Side-chain replacements in a nanobody against an OmpA-like domain

The target is an OmpA-like domain-containing protein from Chryseobacterium ginsenosidimutans.

Target sequence: MNVGEASQIASLAKGIDKKDPTLLDKEKWFTIENLYFETDSEKLKPGSEAQLDNIAKLLTAYPTLKLKLGGYTDNTGNEESNKTLSNLRAQSAKLYLMNLGIAADRIEAEGYGSQFPVCAENDTDECKAQNRRIAVRVLSW

Starting nanobody, numbered sequentially along the chain: QVQLQESGGGLVQAGGSLRLSCAASGNILSNSAVGWYRQAPGKEREFVAAIFSGGGTLYADSVKGRFTISRDNAKNTVYLQMNSLKPEDTAVYYCASTAVPYWGQGTQVTVSS

Computed backbone of the complex, before any changes:
């Protein structure tokens, strides 16, 4: 298990269970670990949906919970295309949750392209992989 | 280099309808996600609707029930049927696909009151 990455959705779940008010901070984002997309595509790679399933379980357990999905890329490529790719990936993740029964009005989705890197150097393959992500934050509960 | 071409915009009175088209050179739209976005003057570009490679569709709350996105694979074209148009729908509309790395010129939709 990747302790740091695997624990972010678990940390979100703990915070909701404890009613931690800092979760409503607009800068408080949790990366959806091990969520992988086909190259230049919004299609999820097979077997990479486990954390989306966990988010669906969380939304089901807390019926008033509303979340925002943010899509992000690394700093390669054209920024306009990066915004488009990241948006369609975030919308694809939203559609996945809706297909599991989550109402559309409980999930917002937005693409941020290469904005807001979690790894600031963004010049190594490892750093770029950290920045290529979908993250979630709490809108309300 | 594959290009996306938006068409079908125009001037229409409130309550009217328009059908936008998103066509590609090459047969890339049948197996990729295509999204429609719009940008009003002085505002950021916003998501309107998407059709995904598996056929699922998704709409922004502001257009749900009024707009329908569809794909005609024989024509390599994605459509946005816009019904019950409102002045707040006035914008330049763009299509985009995960398979094409840039925005086109867009097509202007103007809804008069």

All structures and binding outcomes here are computed, and none has been measured.

1. The nanobody's A to R at position 50 and P to I at position 101 give a variant that underperforms the starting design in silico by a wide margin. A50 in CDR2 only grazes target L88, and P101 in CDR3 lies lightly against target N78 and S81. The variant cannot be placed reliably on the target, so its contacts are unknown. A long, charged arginine may fit poorly beside a leucine, though either replacement could be responsible. The starting design remains the incumbent.

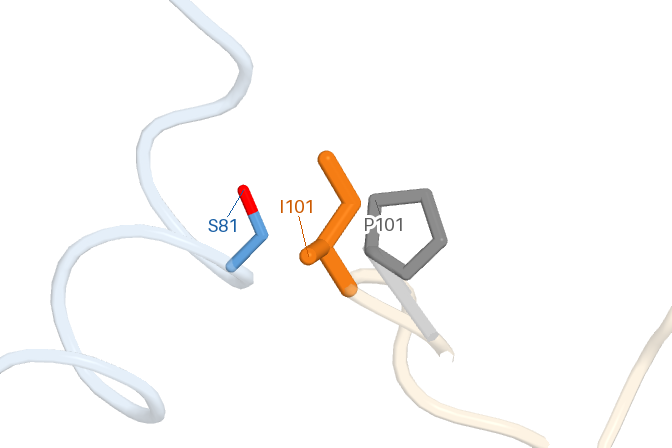
P to I at position 101 near target S81, overlaid on the earlier pose, with the old side chain gray, the new one orange and target residues blue. These views use one predicted model apiece and draw its polar contacts as dashes; a bond that most other predictions lack is treated as absent in the text.

2. With A to P at position 33 and A to R at position 99, predicted binding is greatly reduced. Binder A33 in CDR1 rests against target E42, while A99 in CDR3 has no consistent partner. No dependable binding mode emerges. Proline removes a backbone NH and restricts the chain, which might disturb CDR1 where it meets the target.

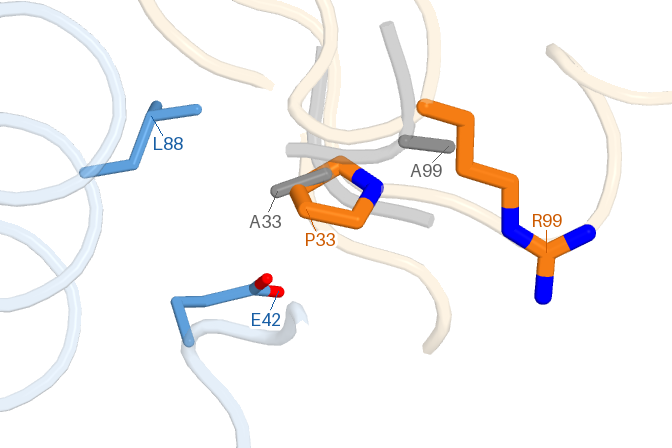
A to P at position 33 and A to R at position 99, with target E42 and L88.

3. Replacing T to S at position 98 and P to G at position 101 reduces predicted binding. Binder T98 in CDR3 nestles against target S41, L85 and L88, whereas S98 hydrogen-bonds to target E42 instead. The new G101 makes backbone hydrogen bonds to target N78 and S81, but binder S53 loses both of its hydrogen bonds to E42. The new polar contacts apparently do not repay the loss of those bonds and of threonine's fit against the leucines.

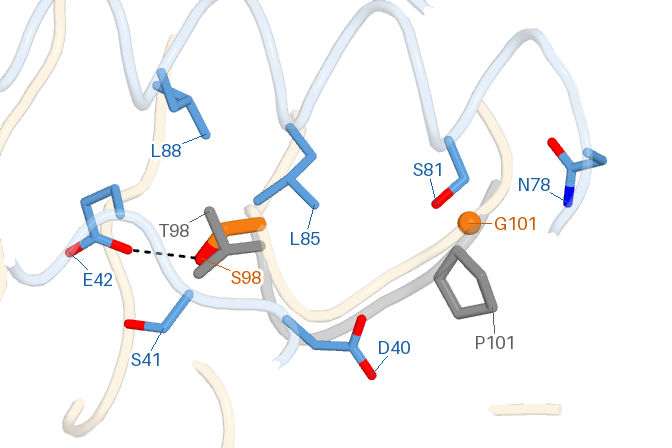
T to S at position 98 and P to G at position 101, with target S41, E42, N78, S81, L85 and L88.

4. The variant carrying S to Y at position 32 and T to N at position 98 underperforms in silico. Binder S32 in CDR1 has no regular contact to lose, but T98 does, and asparagine brings a polar amide to a spot lined by target L85 and L88. That mismatch is a plausible cause, although the variant's placement is too uncertain to show it.

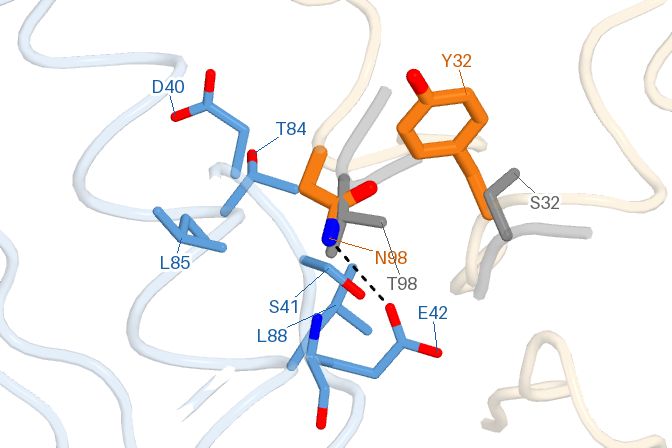
T to N at position 98 and S to Y at position 32, with target S41, E42, L85 and L88.

5. A to Y at position 33, together with A to W at position 50, sharply reduces predicted binding. Two binder alanines, one against target E42 and one just reaching target L88, become large aromatics, and no convincing complex forms in the model. Rings can bury much surface, but these sites may lack the room.

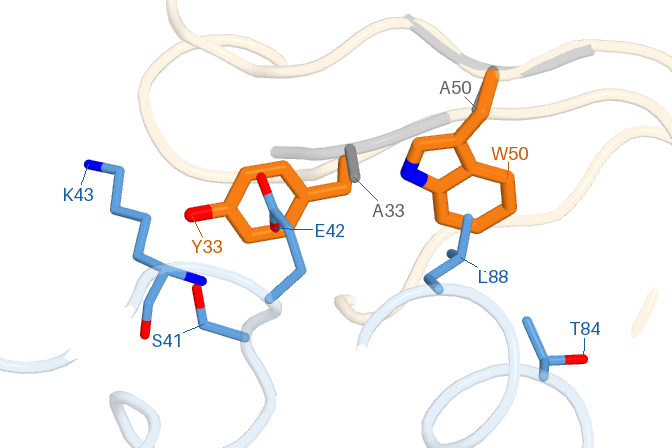
A to Y at position 33 and A to W at position 50, overlaid on the earlier pose, with target E42 and L88.

6. Combining G to S at position 35 with T to S at position 98 leaves the variant far behind the incumbent in silico. Binder G35 in CDR1 skims target L88, so serine adds a hydroxyl near a nonpolar side chain. At position 98 it removes a methyl group from beside the same leucine. Both could spoil the fit around L88, but the modelled complex is too unsure to tell.

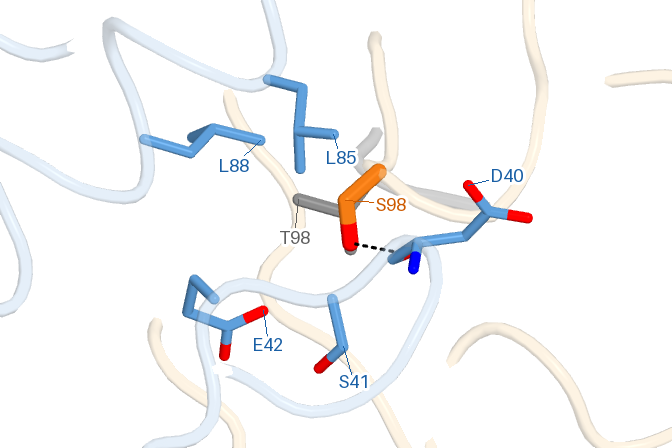
T to S at position 98, with target D40, S41, E42, L85 and L88.

7. For S to M at position 53 and L to Y at position 58, predicted binding falls steeply. In CDR2, binder S53 hydrogen-bonds to target E42 through both backbone and side chain and leans on K43. Binder L58 lies across target Q91, K94, L95 and M98 on a helix. Methionine cannot supply serine's hydroxyl bond, and tyrosine may be too large for the leucine's place. The variant finds no trustworthy position on the target.

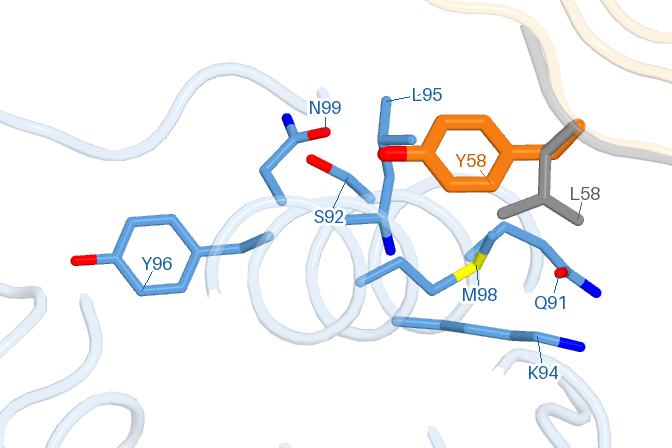
L to Y at position 58, overlaid on the earlier pose, with target Q91, K94, L95 and M98.

8. N to Q at position 31 plus A to Y at position 33 strongly underperforms in silico, and the binding mode is unresolved. Binder N31 only brushes target K43, and glutamine keeps its amide chemistry. Suspicion therefore leans toward the tyrosine beside target E42, which also appears in variant 5, though it is not tested alone.

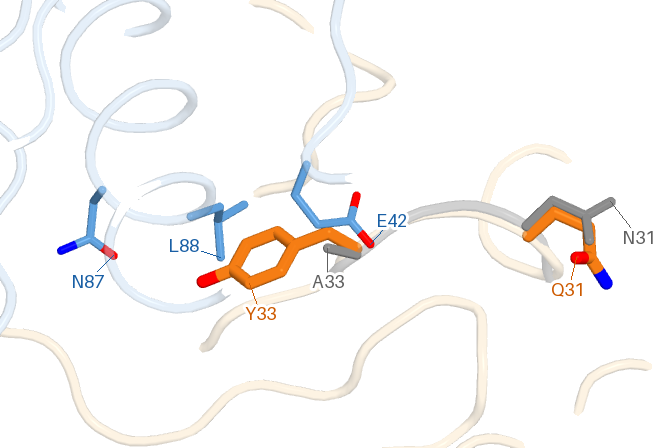
A to Y at position 33 and N to Q at position 31, overlaid on the earlier pose, with target E42, N87 and L88.

9. When the replacements are A to D at position 33 and G to L at position 56, predicted binding is much reduced. Aspartate would put a negative charge beside target E42, inviting repulsion. Binder G56 in CDR2 has only slight contact with target L95, and although leucine could complement that residue, it may strain a turn that suits glycine. With no reliable complex, both explanations remain conjecture.

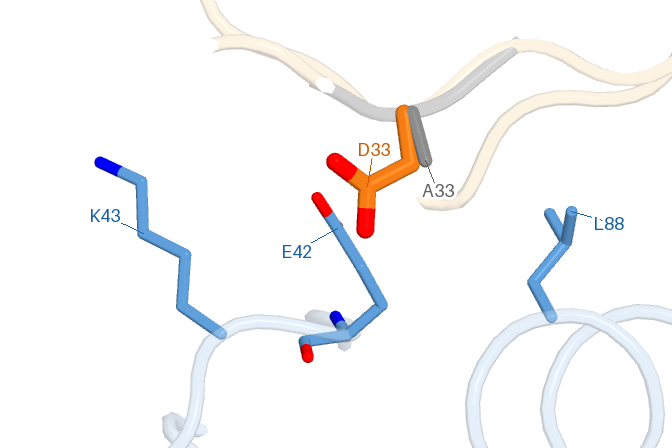
A to D at position 33, overlaid on the earlier pose, with target E42, K43 and L88.

10. A to S at position 33 and T to I at position 98 lower predicted binding substantially. Both look mild: serine adds just a hydroxyl beside target E42, and isoleucine might be expected to suit target L85 and L88. Yet the variant has no well-defined placement. One or both binder sites may need a precise size and polarity.

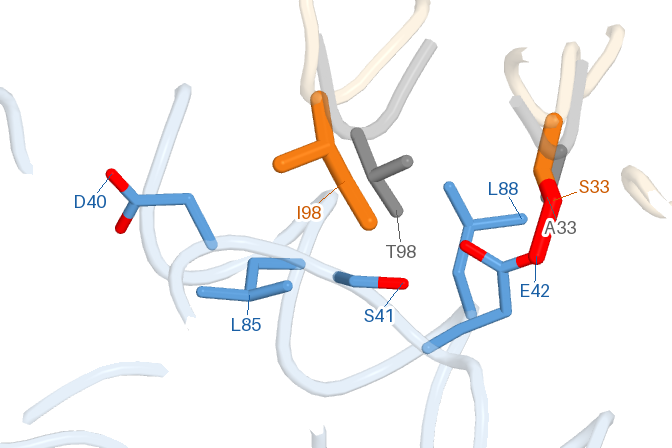
T to I at position 98 and A to S at position 33, with target S41, E42, L85 and L88.

11. The pairing of G to S at position 35 with F to A at position 52 underperforms heavily in silico. Binder F52 in CDR2 bridges E42 on a target loop and Q91, S92 and L95 on the helix. Alanine cannot span that distance, which probably helps explain why no credible complex is found. The serine near target L88, shared with variant 6, may also contribute.

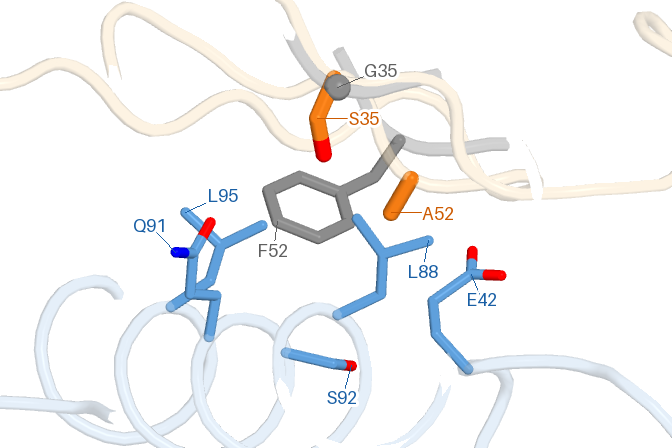
F to A at position 52 and G to S at position 35, with target E42, L88, Q91, S92 and L95.

12. With I to T at position 28 and A to S at position 99, the variant outperforms the incumbent in silico. Binder position 28 in CDR1 makes no lasting target contact before or after, and S99 just reaches target D40. The clearer gains are further along the binder: P101 hydrogen-bonds through its backbone to target S81 and rests on T84, while Y102 settles against S81. This suggests that CDR3 seats better on the helix, though neither replacement can be credited alone. Both carry forward in the new incumbent.

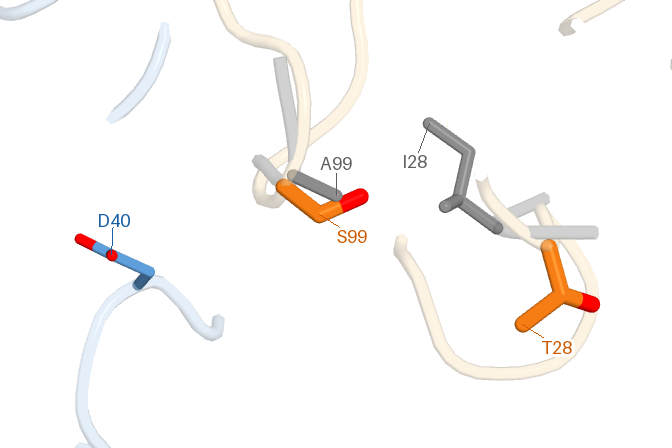
A to S at position 99 and I to T at position 28, with target D40.

13. T to H at position 98 and S to R at position 99 reduce predicted binding severely. Binder H98 hydrogen-bonds to the backbone of target D40, bonds through its own backbone to S81, and lies against D40 and L85, but gives up threonine's contacts with S41 and L88. R99 has no stable partner. Binder P101 gains contact with target N78, while binder A33 loses a backbone hydrogen bond to E42 and contact with L88, and framework R45 loses its salt bridge with target E80. The larger histidine may shift the nanobody, costing more than it adds.

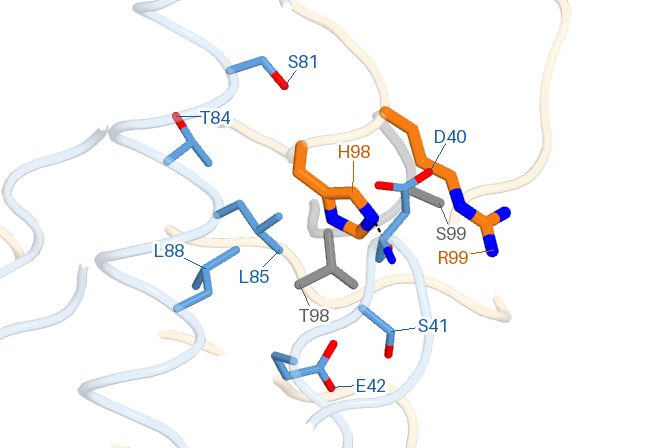
T to H at position 98 and S to R at position 99, with target D40, S41, S81, L85 and L88.

14. A to G at position 50 and S to R at position 99 improve predicted binding. Glycine gives up alanine's faint contact with target L88, and R99, like serine, only grazes target D40, with no salt bridge evident. Binder framework residue W103 gains contact with target T84. Less bulk at position 50 may let the surfaces settle together, consistent with the arginine and tryptophan variants there, but the contacts explain little. The result does show that R99 is tolerated, pointing toward its partner replacements in variants 2 and 13. This variant becomes the incumbent.

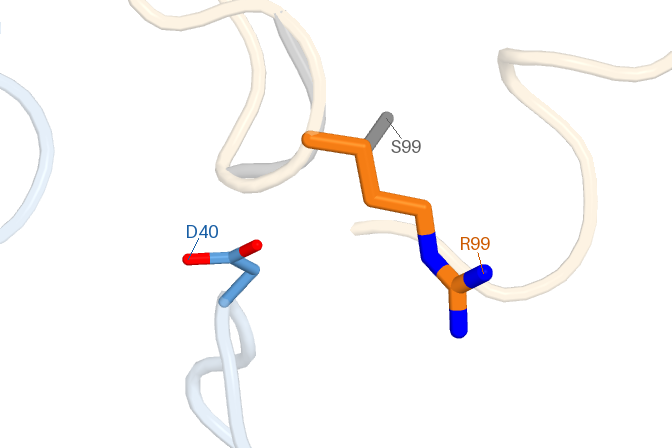
S to R at position 99, with target D40.

15. After V to K at position 34 and Y to S at position 102, predicted binding drops a long way. Binder V34 has marginal contact with target L88, and K34 has none that persists. Residue 34 usually points into a nanobody's core, where a charge could be disruptive. S102 keeps only a trace of tyrosine's contact with target S81, and binder P101 loses T84, suggesting that CDR3 sits less snugly.

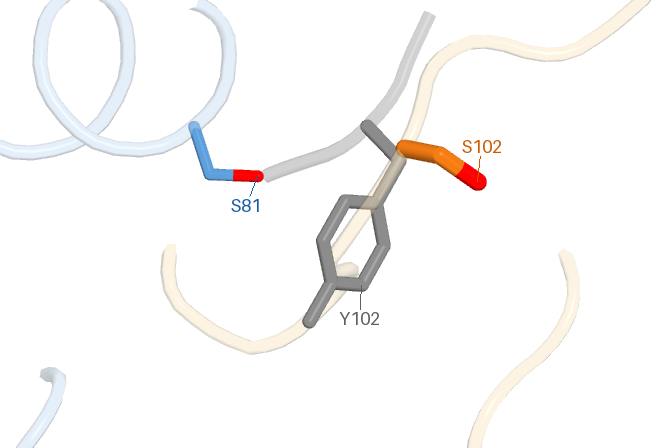
Y to S at position 102, with target S81.

16. The variant with T to R at position 98 and R to H at position 99 greatly underperforms in silico and cannot be positioned with certainty. Binder R99 has only a light touch on target D40 to lose, while T98 is tucked against target S41, L85 and L88. A long, charged side chain in that space is the likelier cause, and the incumbent stands.

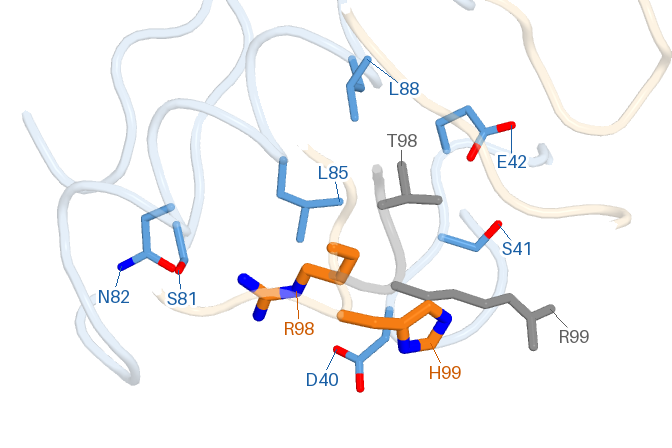
T to R at position 98 and R to H at position 99, with target D40, S41, L85 and L88.

The best design is variant 14, which far outperforms the start in silico and has a confidently predicted interface. Its net replacements are I to T at position 28, A to G at position 50 and A to R at position 99.

Final sequence: QVQLQESGGGLVQAGGSLRLSCAASGNTLSNSAVGWYRQAPGKEREFVAGIFSGGGTLYADSVKGRFTISRDNAKNTVYLQMNSLKPEDTAVYYCASTRVPYWGQGTQVTVSS

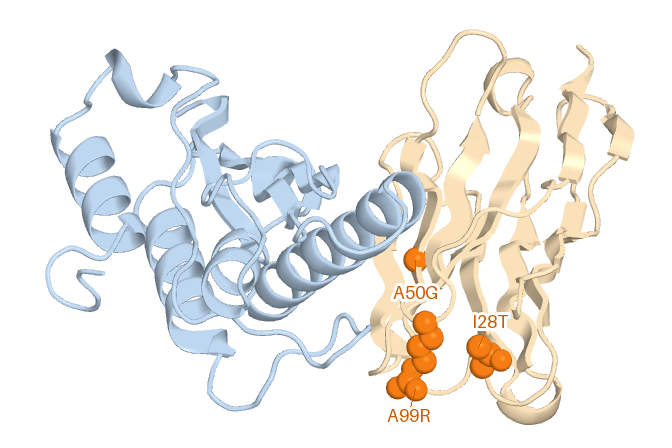
The whole final complex, with the target pale blue, the binder pale orange and side chains that differ from the start as orange spheres.

The predictions favor a binder that covers the target's helical face from E80 to M98 while holding the D40 to K43 loop. At the loop, they favor a small binder A33 and a hydrogen-bonding S53 against target E42. Along the helix, they favor an aromatic F52 reaching target Q91, S92 and L95, an aliphatic L58 against L95 and M98, and a compact T98 beside L85 and L88. Binder P101 and Y102 cover target S81. The framework contributes too: Y37 hydrogen-bonds to target N87, F47 meets Q91, R45 forms a salt bridge with E80, and W103 hydrogen-bonds to E80 and rests on T84.

Because replacements come in pairs, preferences at single positions are inferences. The predictions argue against bulk or charge at binder positions 33 and 50, serine at 35, lysine at 34, and shrinking the aromatics at 52 and 102. Every variant that replaces A33 or T98 underperforms in silico, even when it gains hydrogen bonds. What the predictions favor is keeping these central contacts, leaving room near target L88, and varying positions with little direct contact, such as 28 and 99.